Q: What is the target?

A: It is a YdbC family protein from Rossellomorea marisflavi.

Q: Here is the target sequence: MLVKRIVCTVESYQRESFHMAQMVWVALRTVEGFIVQLGGWDTSDASIAYIYSFWENRDRYENFMENMHDEIFGHSNQRATYTTIKVELFEGKASGSAVNERLRECSFIRTSINDCEEQPLINKKSDETLLFSDSTARTLLFTDNEAEGIPPWTIGETVEAFMVTEDWRVHRNDS

And the starting nanobody: QVQLVESGGGLVQPGRSLRLSCAASGYTLSGAPMAWYRQAPGKQRELVASIFSGDFTNYADSVKGRFTISRDNGKNTVYLQMNSLKPEDTAVYYCNVIIPNYWGQGTQVTVSS

Structure prediction before any mutation:
Amino acid sequence: MLVKRIVCTVESYQRESFHMAQMVWVALRTVEGFIVQLGGWDTSDASIAYIYSFWENRDRYENFMENMHDEIFGHSNQRATYTTIKVELFEGKASGSAVNERLRECSFIRTSINDCEEQPLINKKSDETLLFSDSTARTLLFTDNEAEGIPPWTIGETVEAFMVTEDWRVHRNDS
Amino acid sequence: QVQLVESGGGLVQPGRSLRLSCAASGYTLSGAPMAWYRQAPGKQRELVASIFSGDFTNYADSVKGRFTISRDNGKNTVYLQMNSLKPEDTAVYYCNVIIPNYWGQGTQVTVSS
């Protein structure tokens, strides 16, 4: 499985246009190899938006980027809706069907990126936390729990959190 | 006003073919991502096929190799060629402009064994 992490900085005057642009990505529901996309606003910093996009594998993602991405992006006018963008790719072994079902009803997401090879201590069972790695041995921790307290992996690194914006949630093959 | 009008549905025997058409008025289909969906009685609406610019296509696993989505920009029309039809293909078929998410009224396809 491939995970695309997108982090945007959005000024207050751009917030509505960013939201409207993000709703155009509903077109992903019809793309082969797409699984689910969701995102929202950072719970502590209203200028930060997160988007997480899940793909069956890198080849499916790259085919989409080459052949279909720019059409959707062009319809969205999204370039004008943010001041900065950071895009990062991670890979892991999670089942596409399991992730698609689990992320259908979640409302709160916690993430952390560990820049060292050591895994943070996880306080809950691993089935509540998804693990992905990039080519530089950084680890993305992703959980879809509803607890707003201390996350199960808060030892050592900054924890990011967002409330899922329902209009930004897209599942494969949905109508 | 934007209108999507599906046609070409009907009753056919298993193993036969149908071609569905979706004509648009009040909207230009060239460069717009388009899809076909279907809904069988008592089931949720499901994706059948989609088409993007440059004629890049996507298909549900259940129809791959049997169905072909295409378009004619000169006629402002999208097509679904349905070959080797099976009883499980029986549904109402809907045309969809994906962005900004317009739907047609649907056309009935019945495959009777």

Where do they meet?

A: Every structure and binding outcome here is computed, not measured. Numbering is sequential along each chain, with no antibody scheme. The binder's CDR2 lies against target T30, V31, E32 and the helical stretch from N67 to I72. CDR3 meets target V24, A27, R29 and H75, while the framework covers the target's tail, N173 to S175.

Q: Does F52->Y/S53->K/N101->E in the binder improve recognition?

A: No, predicted recognition worsens sharply. In the template, meaning the best design so far, F52 rests on target V31, M68, E71 and I72, while S53 and N101 hydrogen-bond to target E71 and R29, respectively. The new design has no reliable pose, and no single replacement can be blamed.

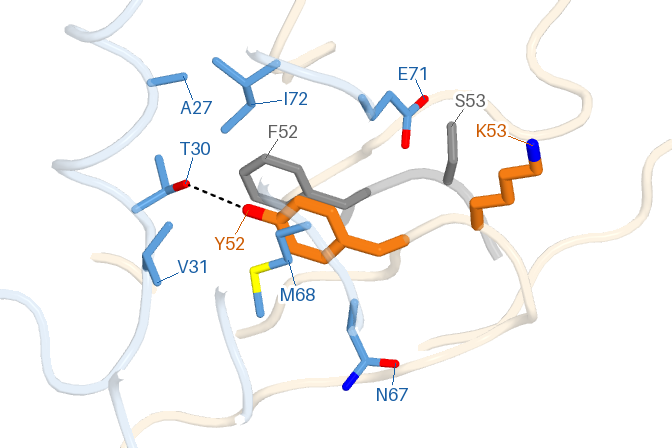
F52->Y/S53->K near target V31, M68, E71 and I72, with old side chains gray, new ones orange and target residues blue. Dashes in these pictures mark polar contacts in a single prediction; the discussion ignores those that don't recur across predictions.

Q: Report the expected outcome of N101->D alone.

A: Binding is likely improved relative to the template. In CDR3, the hydrogen bond to target R29 becomes a salt bridge. Aspartate keeps asparagine's size and adds a charge that probably suits the arginine. This design becomes the template.

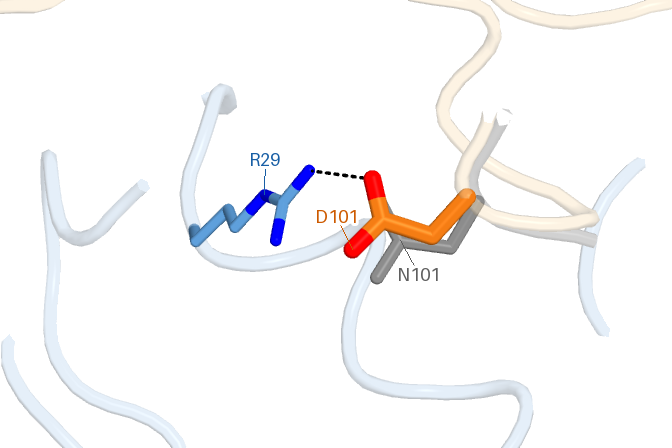
N101->D beside target R29.

Q: What's the binding outcome of S53->G?

A: A large predicted reduction. S53 in CDR2 touches target E71 and hydrogen-bonds to it through the backbone. With glycine, the binder cannot be placed confidently, perhaps because the loop loses packing and gains flexibility.

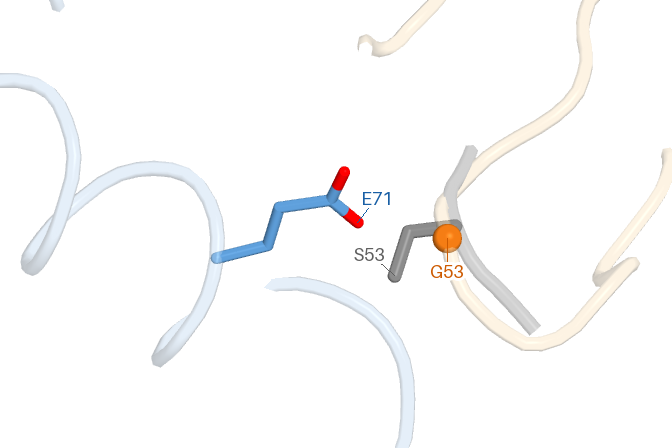
S53->G beside target E71.

Q: Does F52->A/S53->T/Y59->R improve binding?

A: No, it makes predicted binding much worse, and no dependable pose emerges. Alanine removes the ring covering target V31, M68 and I72, a plausible cost. However, the other replacements alter residues that bond to target E71 and E32, so the cause stays open.

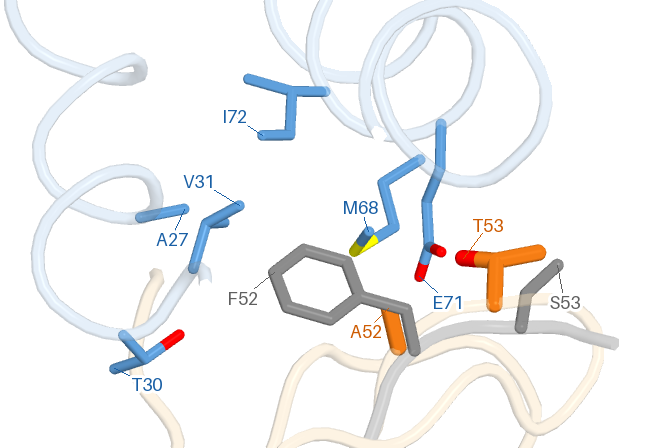
F52->A/S53->T overlaid on the template's pose, near target V31, M68, E71 and I72.

Q: Verdict on S53->Y/N58->K/I98->D?

A: Strongly detrimental in the prediction, with the new contacts uncertain. In the template, S53 meets target E71, N58 lies along target T30 to E32, and I98 covers target A27 and T30. Extra bulk in CDR2 or a buried charge in CDR3 could each interfere.

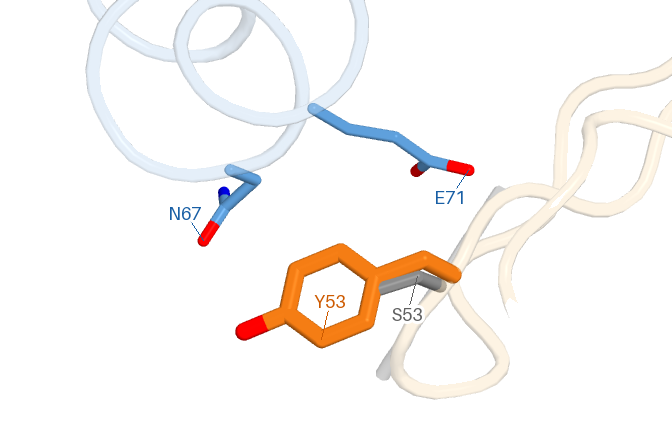
S53->Y overlaid on the template's pose, near target N67 and E71.

Q: Does G31->P/S50->Y/T57->S confer improved recognition?

A: No, modelled recognition is far poorer, with no trustworthy pose. Binder G31 and T57 only graze the target, whereas S50 hydrogen-bonds to both the backbone and side chain of target T30. Tyrosine may not fit there, though its effect is not isolated.

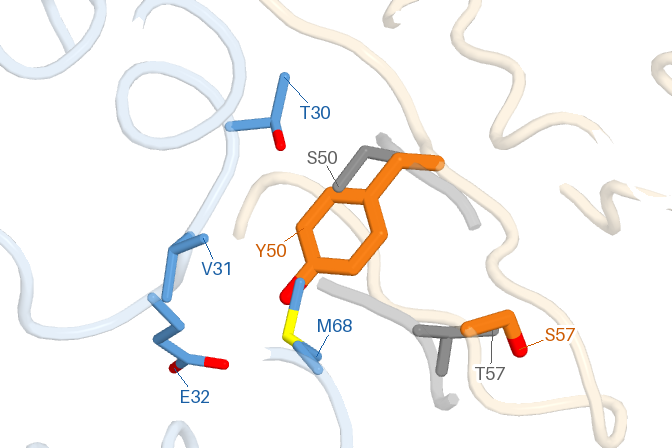
S50->Y/T57->S near target T30, V31, E32 and M68.

Q: What is expected of F52->E/F56->M/I99->V?

A: Binding is likely much impaired relative to the template, and the pose is unresolved. Glutamate would bring a negative charge to a largely nonpolar patch beside target E71. Changing F56, against target N67, and shortening I99, against target V24, A27 and H75, may also contribute.

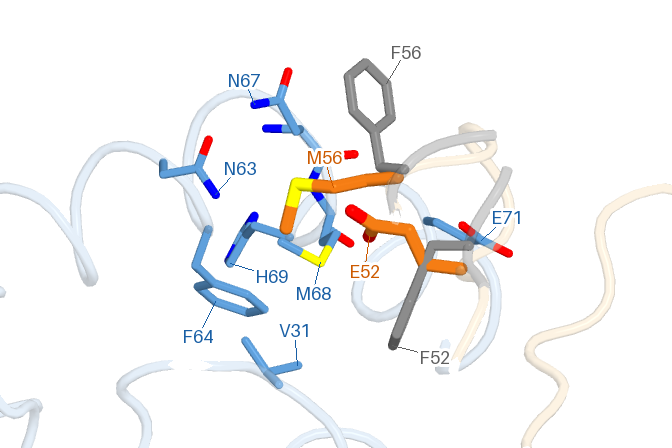
F52->E/F56->M overlaid on the template's pose, near target V31, N67, M68 and E71.

Q: What's the outcome of A35->L?

A: A steep reduction in predicted binding. A35 in CDR1 just brushes target T30, and the leucine design finds no convincing pose. There may be room only for a small side chain.

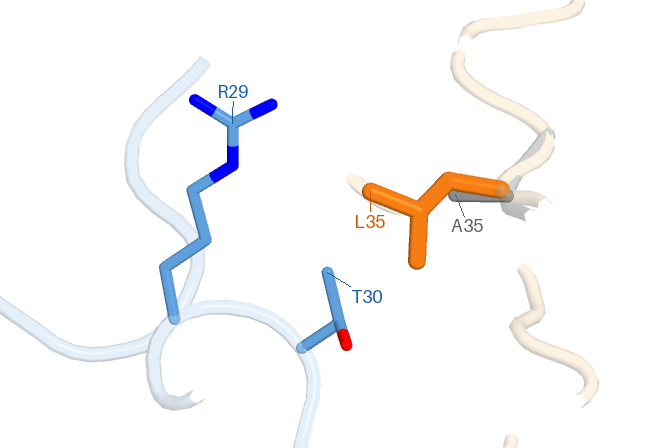
A35->L overlaid on the template's pose, near target R29 and T30.

Q: Does N58->H improve binding?

A: No, computed binding is much worse. Histidine still lies along target T30 to E32, but trades the hydrogen bond to E32's backbone for bonds to target E32 and N173 side chains. Binder S50 loses a bond to target T30, Y59 its bond to target E32, and F52 its contact with target E71. The larger ring seems to disturb the fit of CDR2.

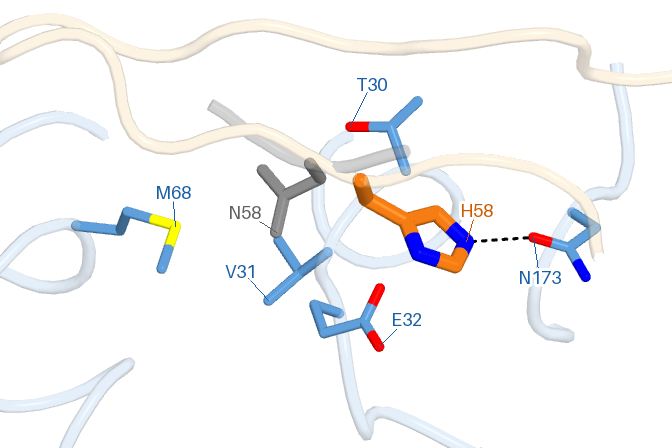
N58->H near target T30, V31, E32 and N173.

Q: Verdict on P33->I?

A: Beneficial, by prediction. Proline in CDR1 scarcely reaches target E71, whereas isoleucine packs against it, which may explain the gain. Binder F56 also gains target M68 and I98 gains target V26, although I99 loses target A27 and H75. This is the new template.

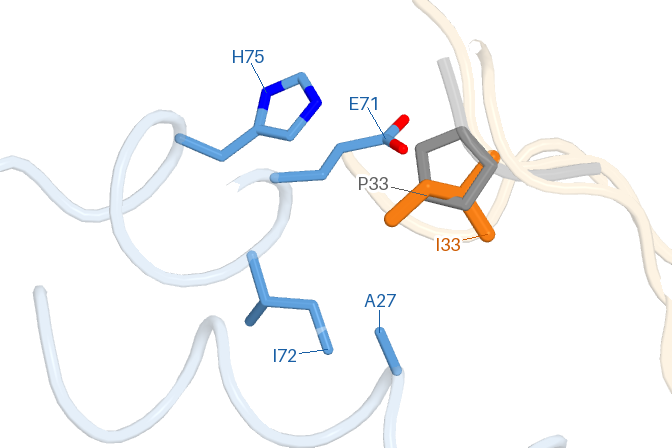
P33->I near target A27, E71, I72 and H75.

Q: Does G54->K/D55->G/I98->V improve recognition?

A: Yes, predicted recognition improves, and all three replacements enter the template. The contacts do not readily explain why. Binder position 54 still only skims target E71, and 55 has no steady partner. V98 keeps target A27 and T30 but loses V26, while binder I99 regains target A27. A more positive CDR2 near target E71 might help.

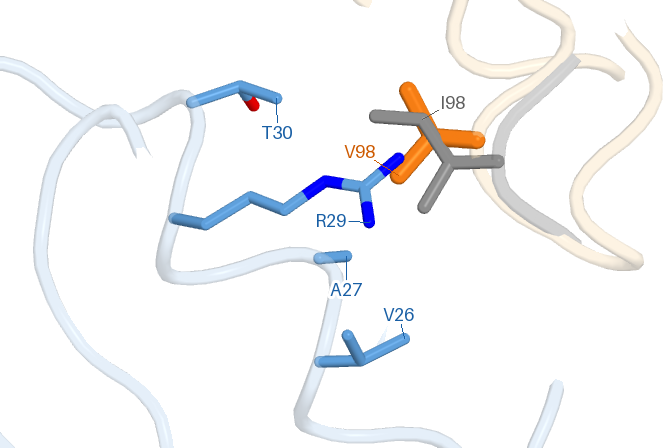
I98->V near target V26, A27, R29 and T30.

Q: Report the expected outcome of F52->W/Y59->D/I99->V.

A: Binding is likely far weaker than the template's. Tryptophan keeps phenylalanine's partners, but D59 loses the backbone bond to target E32, and V99 no longer reaches target H75. Binder N58 loses packing on target T30 and V31, and binder D61 now sits near target E32. Charge repulsion and poorer packing could both matter.

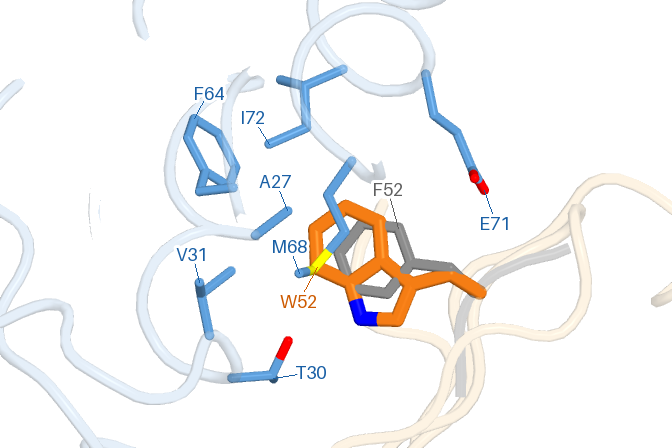
F52->W near target V31, M68, E71 and I72.

Q: What's the binding outcome of F56->S?

A: No meaningful predicted shift, so the template stays. Serine gives up target N67 but still touches M68, suggesting that this CDR2 ring is dispensable.

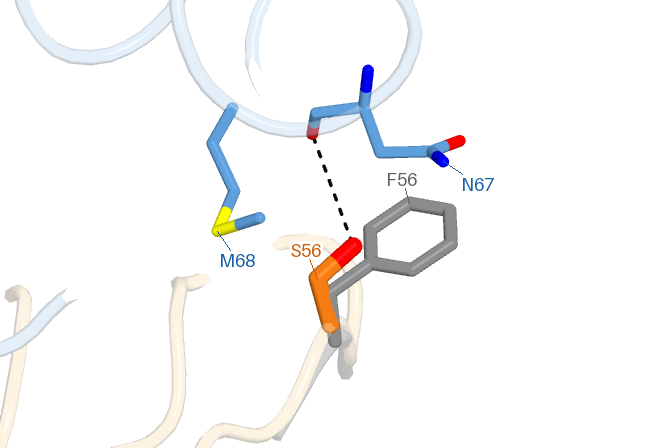
F56->S beside target N67 and M68.

Q: Does Y59->T improve binding?

A: No, it is predicted to be roughly neutral, and the template keeps Y59. The hydrogen bond to target E32 comes from the binder's backbone and survives with threonine, which probably explains the tolerance.

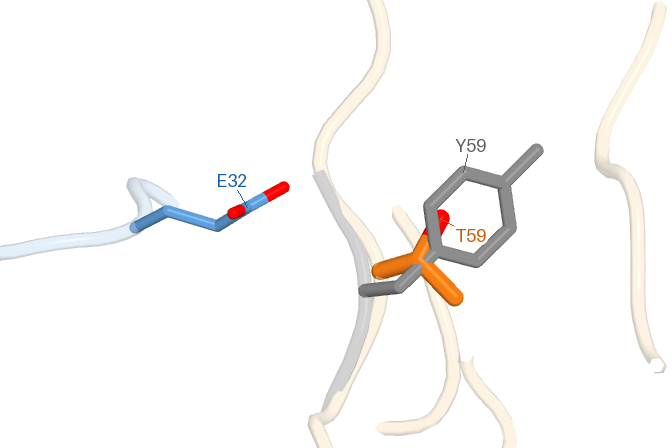
Y59->T beside target E32.

Q: Verdict on G31->Y/S50->R/F56->H?

A: Highly detrimental to modelled binding, leaving no reliable pose. Binder G31 lightly touches target E71 and H75, S50 fits against target T30, and F56 rests on target N67 and M68. Crowding at either small residue is plausible, but the effects cannot be separated.

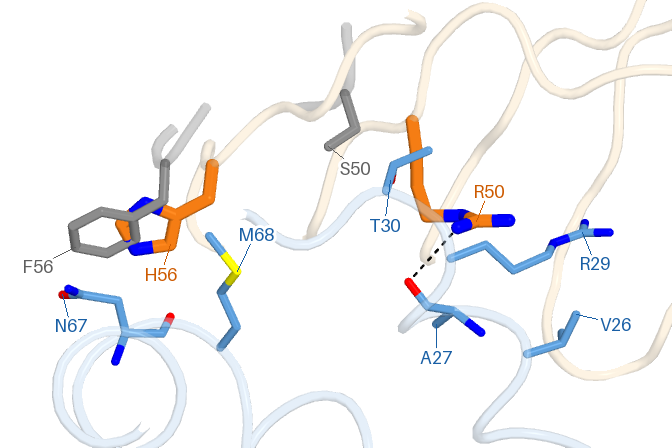
S50->R/F56->H near target R29, T30, N67 and M68.

Q: Does F52->I confer improved recognition?

A: No, predicted recognition worsens greatly. Isoleucine retains target M68 and E71 but loses V31 and I72. Elsewhere, binder K54 gains a backbone bond to target E71, and Y37 loses packing on target D174. Hydrophobicity alone seems insufficient without the ring's shape and reach.

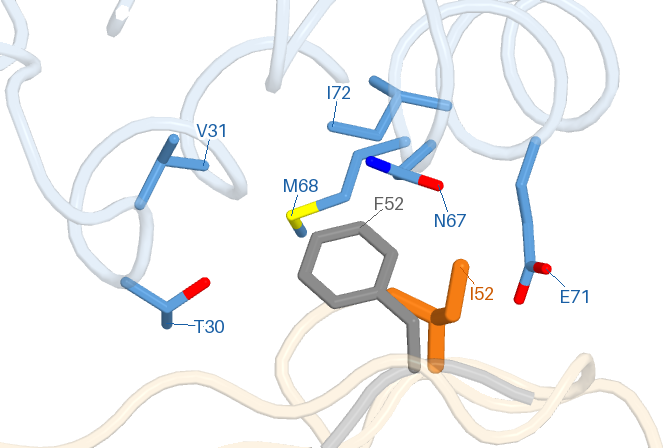
F52->I near target V31, M68, E71 and I72.

Q: Which design is best overall?

A: The one carrying P33->I/G54->K/D55->G/I98->V/N101->D. It is predicted to bind far better than the start, with a confidently modelled interface.

Its sequence is: QVQLVESGGGLVQPGRSLRLSCAASGYTLSGAIMAWYRQAPGKQRELVASIFSKGFTNYADSVKGRFTISRDNGKNTVYLQMNSLKPEDTAVYYCNVVIPDYWGQGTQVTVSS

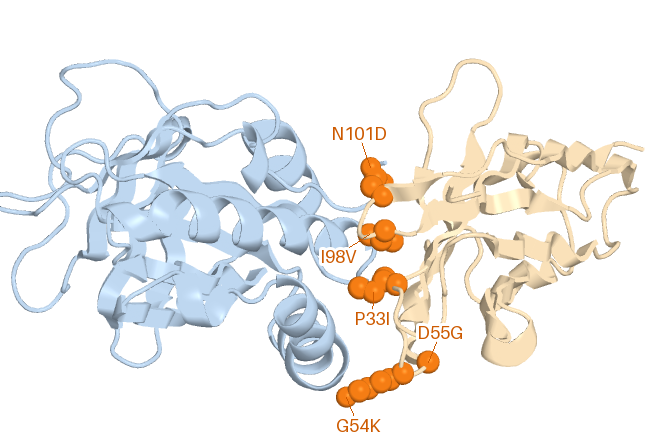
The final complex, with the target pale blue, the binder pale orange and side chains that differ from the start as orange spheres.

Q: What does this target want from a binder?

A: The predictions favor aspartate at binder position 101 to pair with target R29, isoleucine at 33 against target E71, and phenylalanine at 52 spanning target V31, M68 and I72. They favor keeping the compact polar residues of CDR2: S50 on target T30, S53 on target E71 and N58 on the backbone of target E32. Aliphatic V98 and I99 cover the helix around target A27, while framework Y37, R45, L47 and W103 hold the target's tail. Binder K54, G55 and V98 are supported only as a group.

Binder position 56 tolerates serine, and 59 tolerates threonine. The predictions argue against leucine at 35, isoleucine at 52, glycine at 53 and histidine at 58. More tentatively, since these come only in combinations, they discourage bulk at 50 or 53 and acidic side chains facing target E32 or E71.